Engineer: The target is a YdhG-like domain-containing protein from Chloroflexota: MAKTNFQSIDDYIAACPEESRAYLEQIRKLIQSLAPDAKEKISYQIAAFELNGRNLIHFAGWKRHVSLYPIPAGNEAFERQISKYAAGKGTLKFPLDEPLPLKLIGRIIKLHVRENSKKTGMKPDRKNR

The starting design is a 63-residue minibinder: MEGFTADEKEKIYRAVKNADLSEKLKAVEREFARAYKAGRSLNGLSADTKTMLEIFYDYVLDQ

Backbone model:
Amino acid sequence: MAKTNFQSIDDYIAACPEESRAYLEQIRKLIQSLAPDAKEKISYQIAAFELNGRNLIHFAGWKRHVSLYPIPAGNEAFERQISKYAAGKGTLKFPLDEPLPLKLIGRIIKLHVRENSKKTGMKPDRKNR
Amino acid sequence: MEGFTADEKEKIYRAVKNADLSEKLKAVEREFARAYKAGRSLNGLSADTKTMLEIFYDYVLDQ
Repeated sequence: MAKTNFQSIDDYIAACPEESRAYLEQIRKLIQSLAPDAKEKISYQIAAFELNGRNLIHFAGWKRHVSLYPIPAGNEAFERQISKYAAGKGTLKFPLDEPLPLKLIGRIIKLHVRENSKKTGMKPDRKNR
Repeated sequence: MEGFTADEKEKIYRAVKNADLSEKLKAVEREFARAYKAGRSLNGLSADTKTMLEIFYDYVLDQ
């Protein structure tokens, strides 16, 4: 990375490869929709969201793909769904030459939200207080 | 963590060591460095450290 001291997700995305930017905005919007209480941040020099005082999910744009981190644990059906995208070693790569699988990415986000709730001891139900 | 070769782990180690990380992130770097230098399995690292390793793996490959 040429620049590593980003102050916002906007600044991060503007520094990413041009082809990745629309993809990153789609991911950003989906996280906001599925985790409306999460807050934007920069973590590990890339875009991230924080929920309940902990990192929720990270996402990044690269030359030929975008990724979400970390890879969540899931059942056997989920593992089959991500297998196409986990062809790399230990990361999920969503190529920039095809549309994002937003249904699968939504599942990834929901798995992270569920795990975040477990770590904080918070109930799964959202509280409007 | 299971998918990384010894060469990839070394490249990740160098990339993390050379990054200008915040003080908060330096604790995560130190956990990784201690385990790596000791030759211990990386599977026992904290979730935050494993997440950092996944991110830096893509950074290394994108270079």

How does it sit?

Analyst: Every structure and outcome here is a computed prediction, with no lab measurement behind it. The binder's third helix lies across the target's strands and adjoining loops. Its Ile55 nestles among target Tyr44, Ile46, His58 and Tyr69, while its Asp58 hydrogen-bonds to target Ser67, Tyr69 and Thr91.

Engineer: The first trial pairs I55F with A19N, at a binder loop alanine that grazes target Gln45. Is predicted binding enhanced by this variant?

Analyst: No, diminished, and no reliable pose emerges. Phenylalanine may crowd the space that isoleucine fills, but the two mutations cannot be separated. The start remains the baseline.

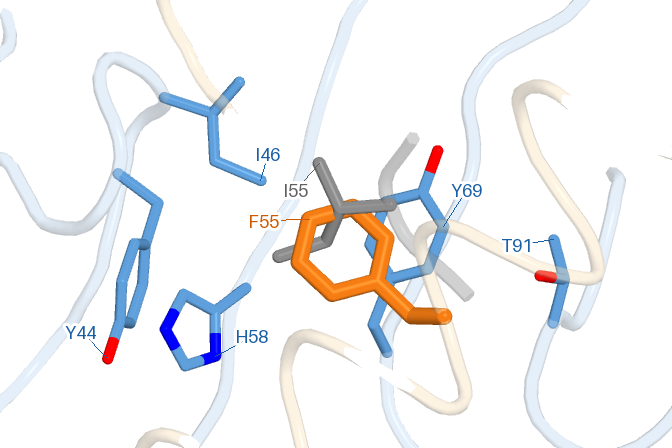
I55F among target Tyr44, Ile46, His58 and Tyr69, with the old side chain gray, the new one orange and target residues blue. The close-ups each come from a single predicted structure, whose polar contacts are dashed; the text follows the consensus of the predictions, so the two can differ.

Engineer: Asp20, in the same binder loop, also just brushes target Gln45. Should I expect D20N to boost binding?

Analyst: Yes, a boost is predicted, and D20N enters the baseline. Asn20 has no lasting contact, but binder Gly3 and Ala19 gain backbone hydrogen bonds to target Lys89 and Gln45, while binder Tyr59 leaves target Met1. Removing the charge may help the loop settle.

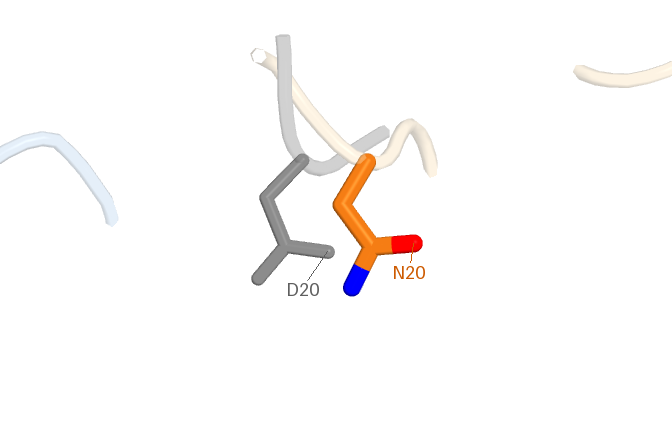
D20N, with no target residue near enough to draw.

Engineer: Binder Phe4, in the opening loop, rests against target Lys89. Does F4E make the modelled association less stable?

Analyst: Yes, much less stable, and the binder cannot be placed with confidence. Glutamate could in principle pair with lysine, so the ring's nonpolar packing is probably what matters here.

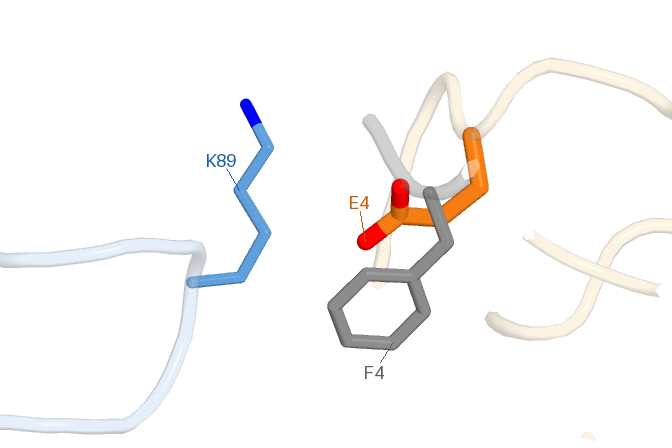
F4E beside target Lys89.

Engineer: Now A19F with Y59F. The backbone of binder Ala19 bonds to target Gln45, and Tyr59 on the third helix leans on target Trp62. Is predicted binding enhanced?

Analyst: No, diminished. Phe19 lies against target Gln45 and Phe59 against target Ile46 and Trp62, but target Lys89 loses its hydrogen bond with binder Gly3 and its salt bridge with binder Glu8. Those losses may outweigh the new packing, and either mutation could be responsible.

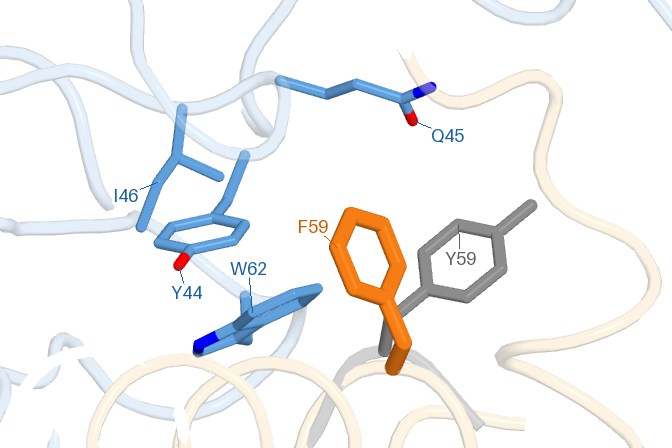
Y59F with target Tyr44, Gln45, Ile46 and Trp62.

Engineer: Tyr57, on the binder's third helix, lies against target Lys89. Should I expect Y57F to boost binding?

Analyst: No, expect a decline. The ring still meets Lys89, but hydrogen bonds from binder Ala19 to target Gln45 and binder Asp58 to target Ser67 disappear. The local contacts do not explain why the hydroxyl matters.

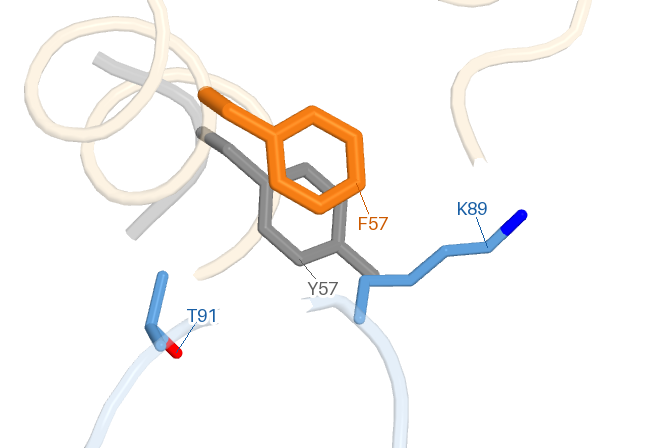
Y57F near target Lys89 and Thr91.

Engineer: Take I55L with D62T. Binder Ile55 sits in its largely aromatic pocket, and Asp62, at the end of that helix, touches target Trp62 and hydrogen-bonds with target Lys63. Does the pair make the association less stable?

Analyst: Yes, it is predicted to be far less stable, with no dependable pose. Leucine branches differently and threonine removes a charge beside a lysine, so either could plausibly disturb the fit.

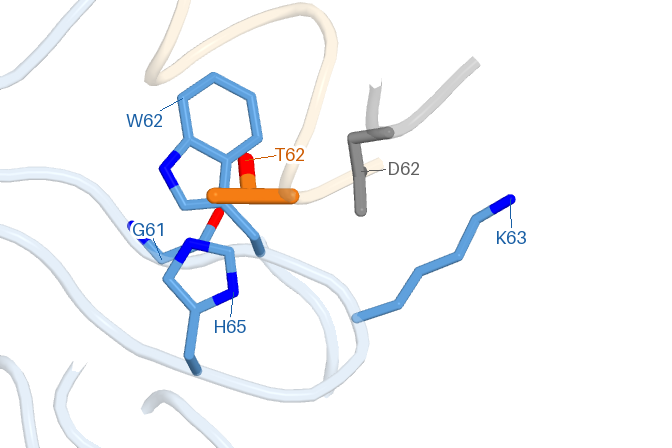
D62T laid onto the baseline pose, near target Trp62, Lys63 and His65.

Engineer: Back to binder Ala19 and its backbone bond to target Gln45. Is predicted binding enhanced by A19M alone?

Analyst: No, greatly diminished, and the binder's placement becomes uncertain. A backbone bond needs no long side chain, and methionine may be hard to accommodate in this loop.

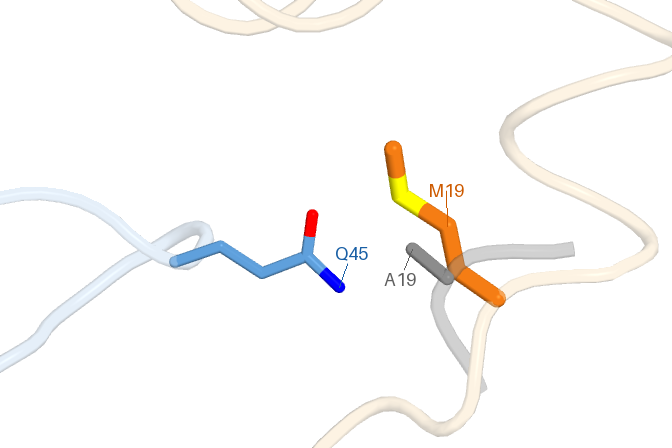
A19M laid onto the baseline pose, beside target Gln45.

Engineer: Should I expect A19L, replacing that same alanine beside target Gln45, to boost binding?

Analyst: No, expect a decline. Leu19 reaches target Met1 and binder Thr51 picks up target Tyr44, but binder Val28 leaves that tyrosine and binder Gly3 loses its bond to target Lys89. Extra bulk here seems to unsettle contacts elsewhere.

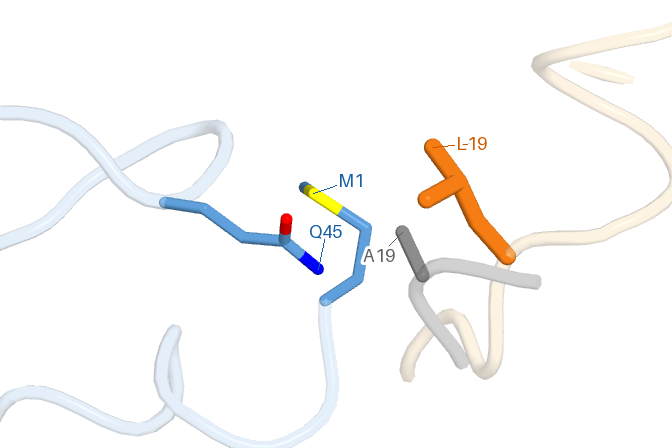
A19L with target Met1 and Gln45.

Engineer: A19G trims that alanine, and comes with F56L, at a third-helix ring that touches target Tyr44. Do they make the modelled association less stable?

Analyst: Yes, by a wide margin, leaving no trustworthy pose. Glycine may loosen the loop, or leucine may be a poor substitute for aromatic packing. This trial cannot distinguish the two.

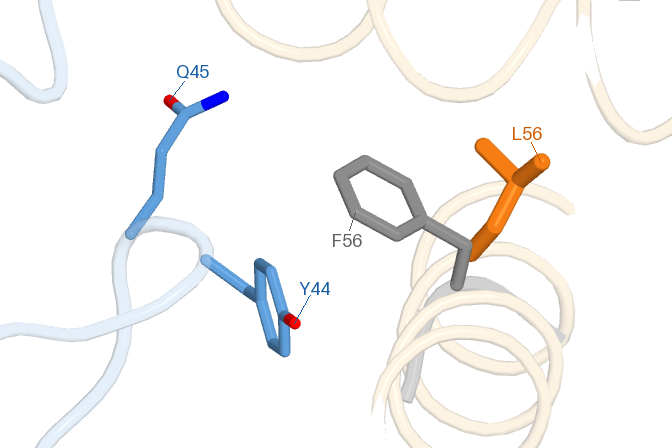
F56L beside target Tyr44 and Gln45.

Engineer: Binder Ile55 contacts target Tyr44, Ile46, His58 and Tyr69. Is predicted binding enhanced by the I55A variant?

Analyst: No, sharply diminished, with no convincing placement. Alanine probably leaves a cavity in the middle of the interface, and here the effect belongs to this position alone.

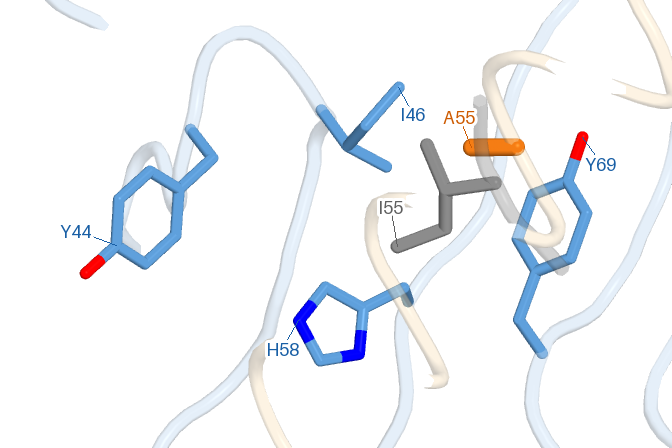
I55A among target Tyr44, Ile46, His58 and Tyr69.

Engineer: Val28, on the binder's second helix, rests on target Tyr44. Should I expect V28D to boost binding?

Analyst: Yes, a boost is expected, so V28D joins D20N in the baseline. Asp28 keeps the packing and adds a hydrogen bond to Tyr44. The pose shifts: binder Phe56 and Tyr59 meet target Gln45, with Tyr59 bonding to its backbone, while binder Glu8 loses its salt bridge to target Lys89. Tyrosine has a polar hydroxyl as well as a ring, which may be why aspartate suits it.

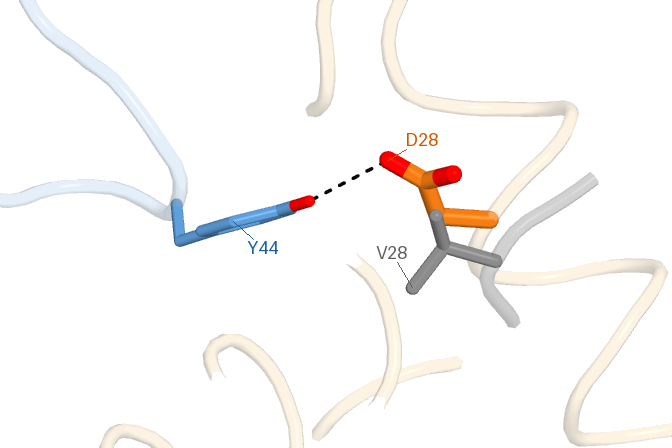
V28D beside target Tyr44.

Engineer: Asp48, early in the binder's third helix, makes a backbone hydrogen bond to target Tyr44. Does D48T make the association less stable?

Analyst: Yes, the predicted stability falls. Thr48 only grazes Tyr44, and binder Leu25, Thr51 and Phe56 lose their packing against target Tyr44, His58 and Gln45, respectively. A beta-branched residue may alter how this end of the helix sits.

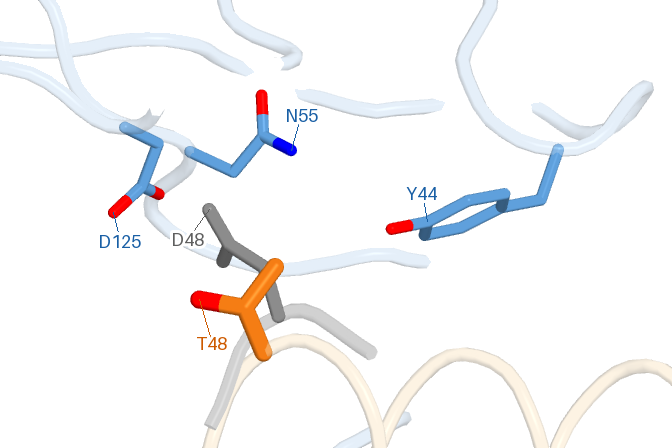
D48T with target Tyr44, Asn55 and Asp125.

Engineer: I55N puts an amide where the binder's isoleucine meets target Ile46 and the surrounding rings. Is predicted binding enhanced?

Analyst: No, heavily diminished, and no clear pose is found. Burying an amide without hydrogen-bond partners is costly. Together with I55A, this suggests the pocket needs both bulk and nonpolar character.

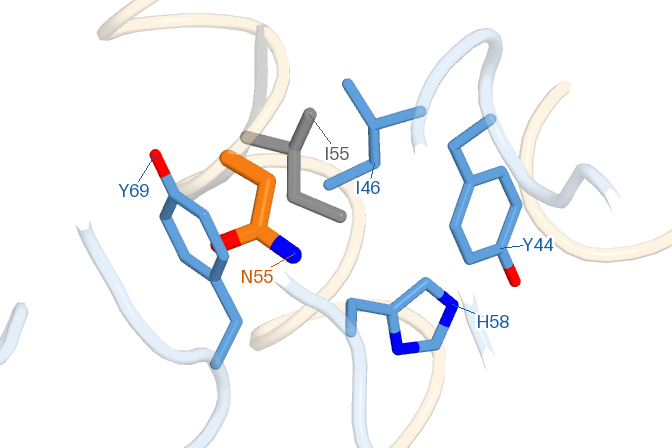
I55N laid onto the baseline pose, among target Tyr44, Ile46, His58 and Tyr69.

Engineer: Consider Y57I with Y59H. Binder Tyr57 touches target Lys89, while binder Tyr59 contacts target Gln45, Ile46 and Trp62 and bonds to the Gln45 backbone. Should I expect the pair to boost binding?

Analyst: No, expect a steep decline. Ile57 finds no consistent partner, and His59 lies against target Ile46, Trp62 and Tyr69 without the Gln45 bond. In the shifted pose, binder Asp48 gains a salt bridge to target Arg54, but both it and binder Asp28 lose their bonds to target Tyr44. The tyrosines may help hold the helix in register, though their shares are unresolved.

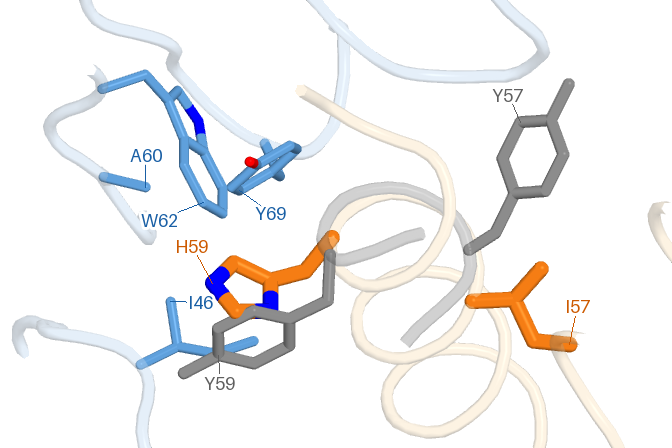
Y59H and Y57I, with the old binder laid onto the new pose and target Ile46, Ala60, Trp62 and Tyr69 drawn.

Engineer: On that helix, binder Asp58 now sits against target Trp62 and Tyr69, hydrogen-bonds to the latter and forms a salt bridge with target Lys93. Does D58Y make the modelled association less stable?

Analyst: Yes, far less stable, with no reliable pose. The likely reason is that tyrosine gives up the charge pairing and forces a large ring into a site suited to a short carboxylate.

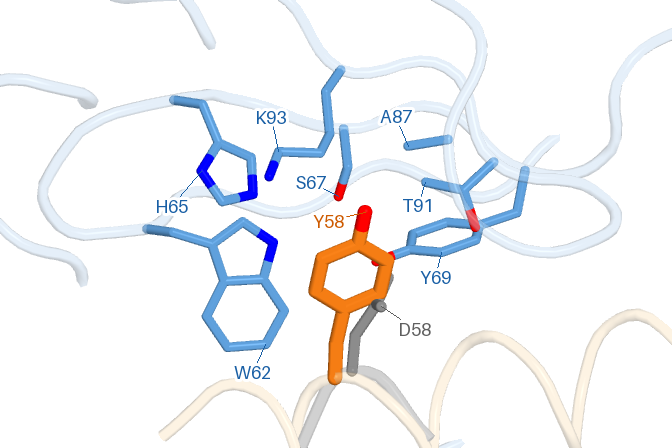
D58Y with target Trp62, Ser67, Tyr69 and Lys93.

Engineer: Now M1S with L25E. The binder's own Met1 has no regular contact with the target, and its Leu25, on the second helix, touches target Tyr44. Is predicted binding enhanced?

Analyst: Yes, greatly enhanced, and both mutations enter the baseline. Ser1 still has no regular partner. Glu25 lies against target Ser43 and Tyr44, hydrogen-bonding to the serine and to the tyrosine's backbone. Binder Asn20 also reaches target Lys3 and bonds to target Asn5 and the Thr4 backbone. These added polar contacts may explain the gain, but neither mutation is tested alone.

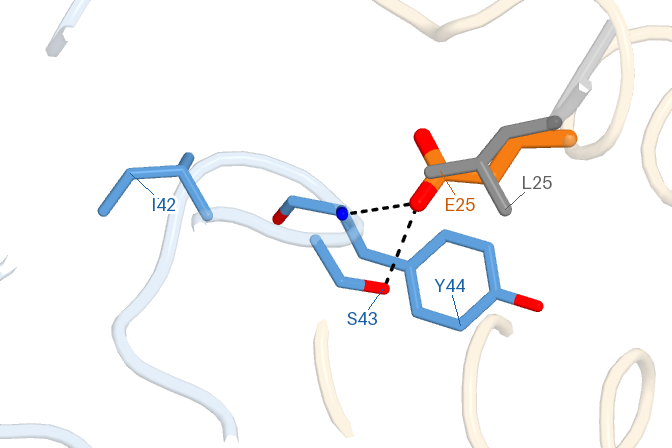
L25E beside target Ile42, Ser43 and Tyr44.

Engineer: Which design ranks best overall?

Analyst: The one carrying M1S, D20N, L25E and V28D, which ranks far above the start and has a confidently predicted interface: SEGFTADEKEKIYRAVKNANLSEKEKADEREFARAYKAGRSLNGLSADTKTMLEIFYDYVLDQ

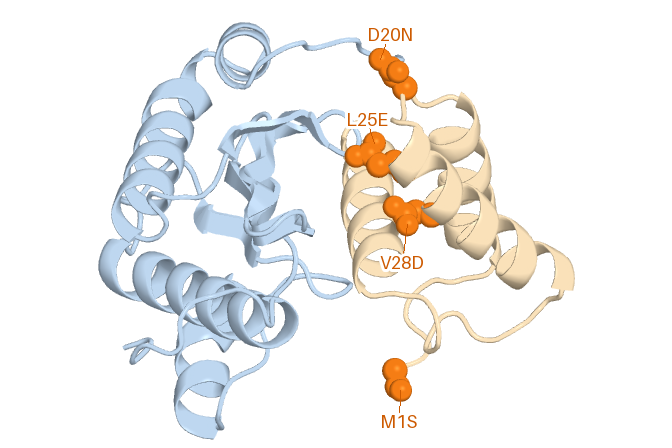
The whole final complex, with the target pale blue, the binder pale orange and side chains that differ from the start as orange spheres.

Engineer: What does this target want from a binder?

Analyst: The predictions favor a third helix with a nonpolar anchor, Ile55, among target Tyr44, Ile46, His58 and Tyr69, and a short acid, Asp58, facing target Tyr69 and Lys93. They favor the binder's aromatic Phe4 and Tyr57 against target Lys89. Binder Phe56 and Tyr59 add packing around target Gln45, though the evidence for them comes only from paired mutations.

Around target Ser43 and Tyr44, the preference is for hydrogen-bond partners: binder Asp28, Asp48 and, with its share unisolated, Glu25. The binder loop does best with a small Ala19 and a neutral Asn20.

The changes to avoid, on these predictions, are shrinking binder Ile55 or making it polar, enlarging Ala19, putting a ring at position 58 or threonine at 48, trading Phe4 for an acid, and removing the hydroxyl of Tyr57.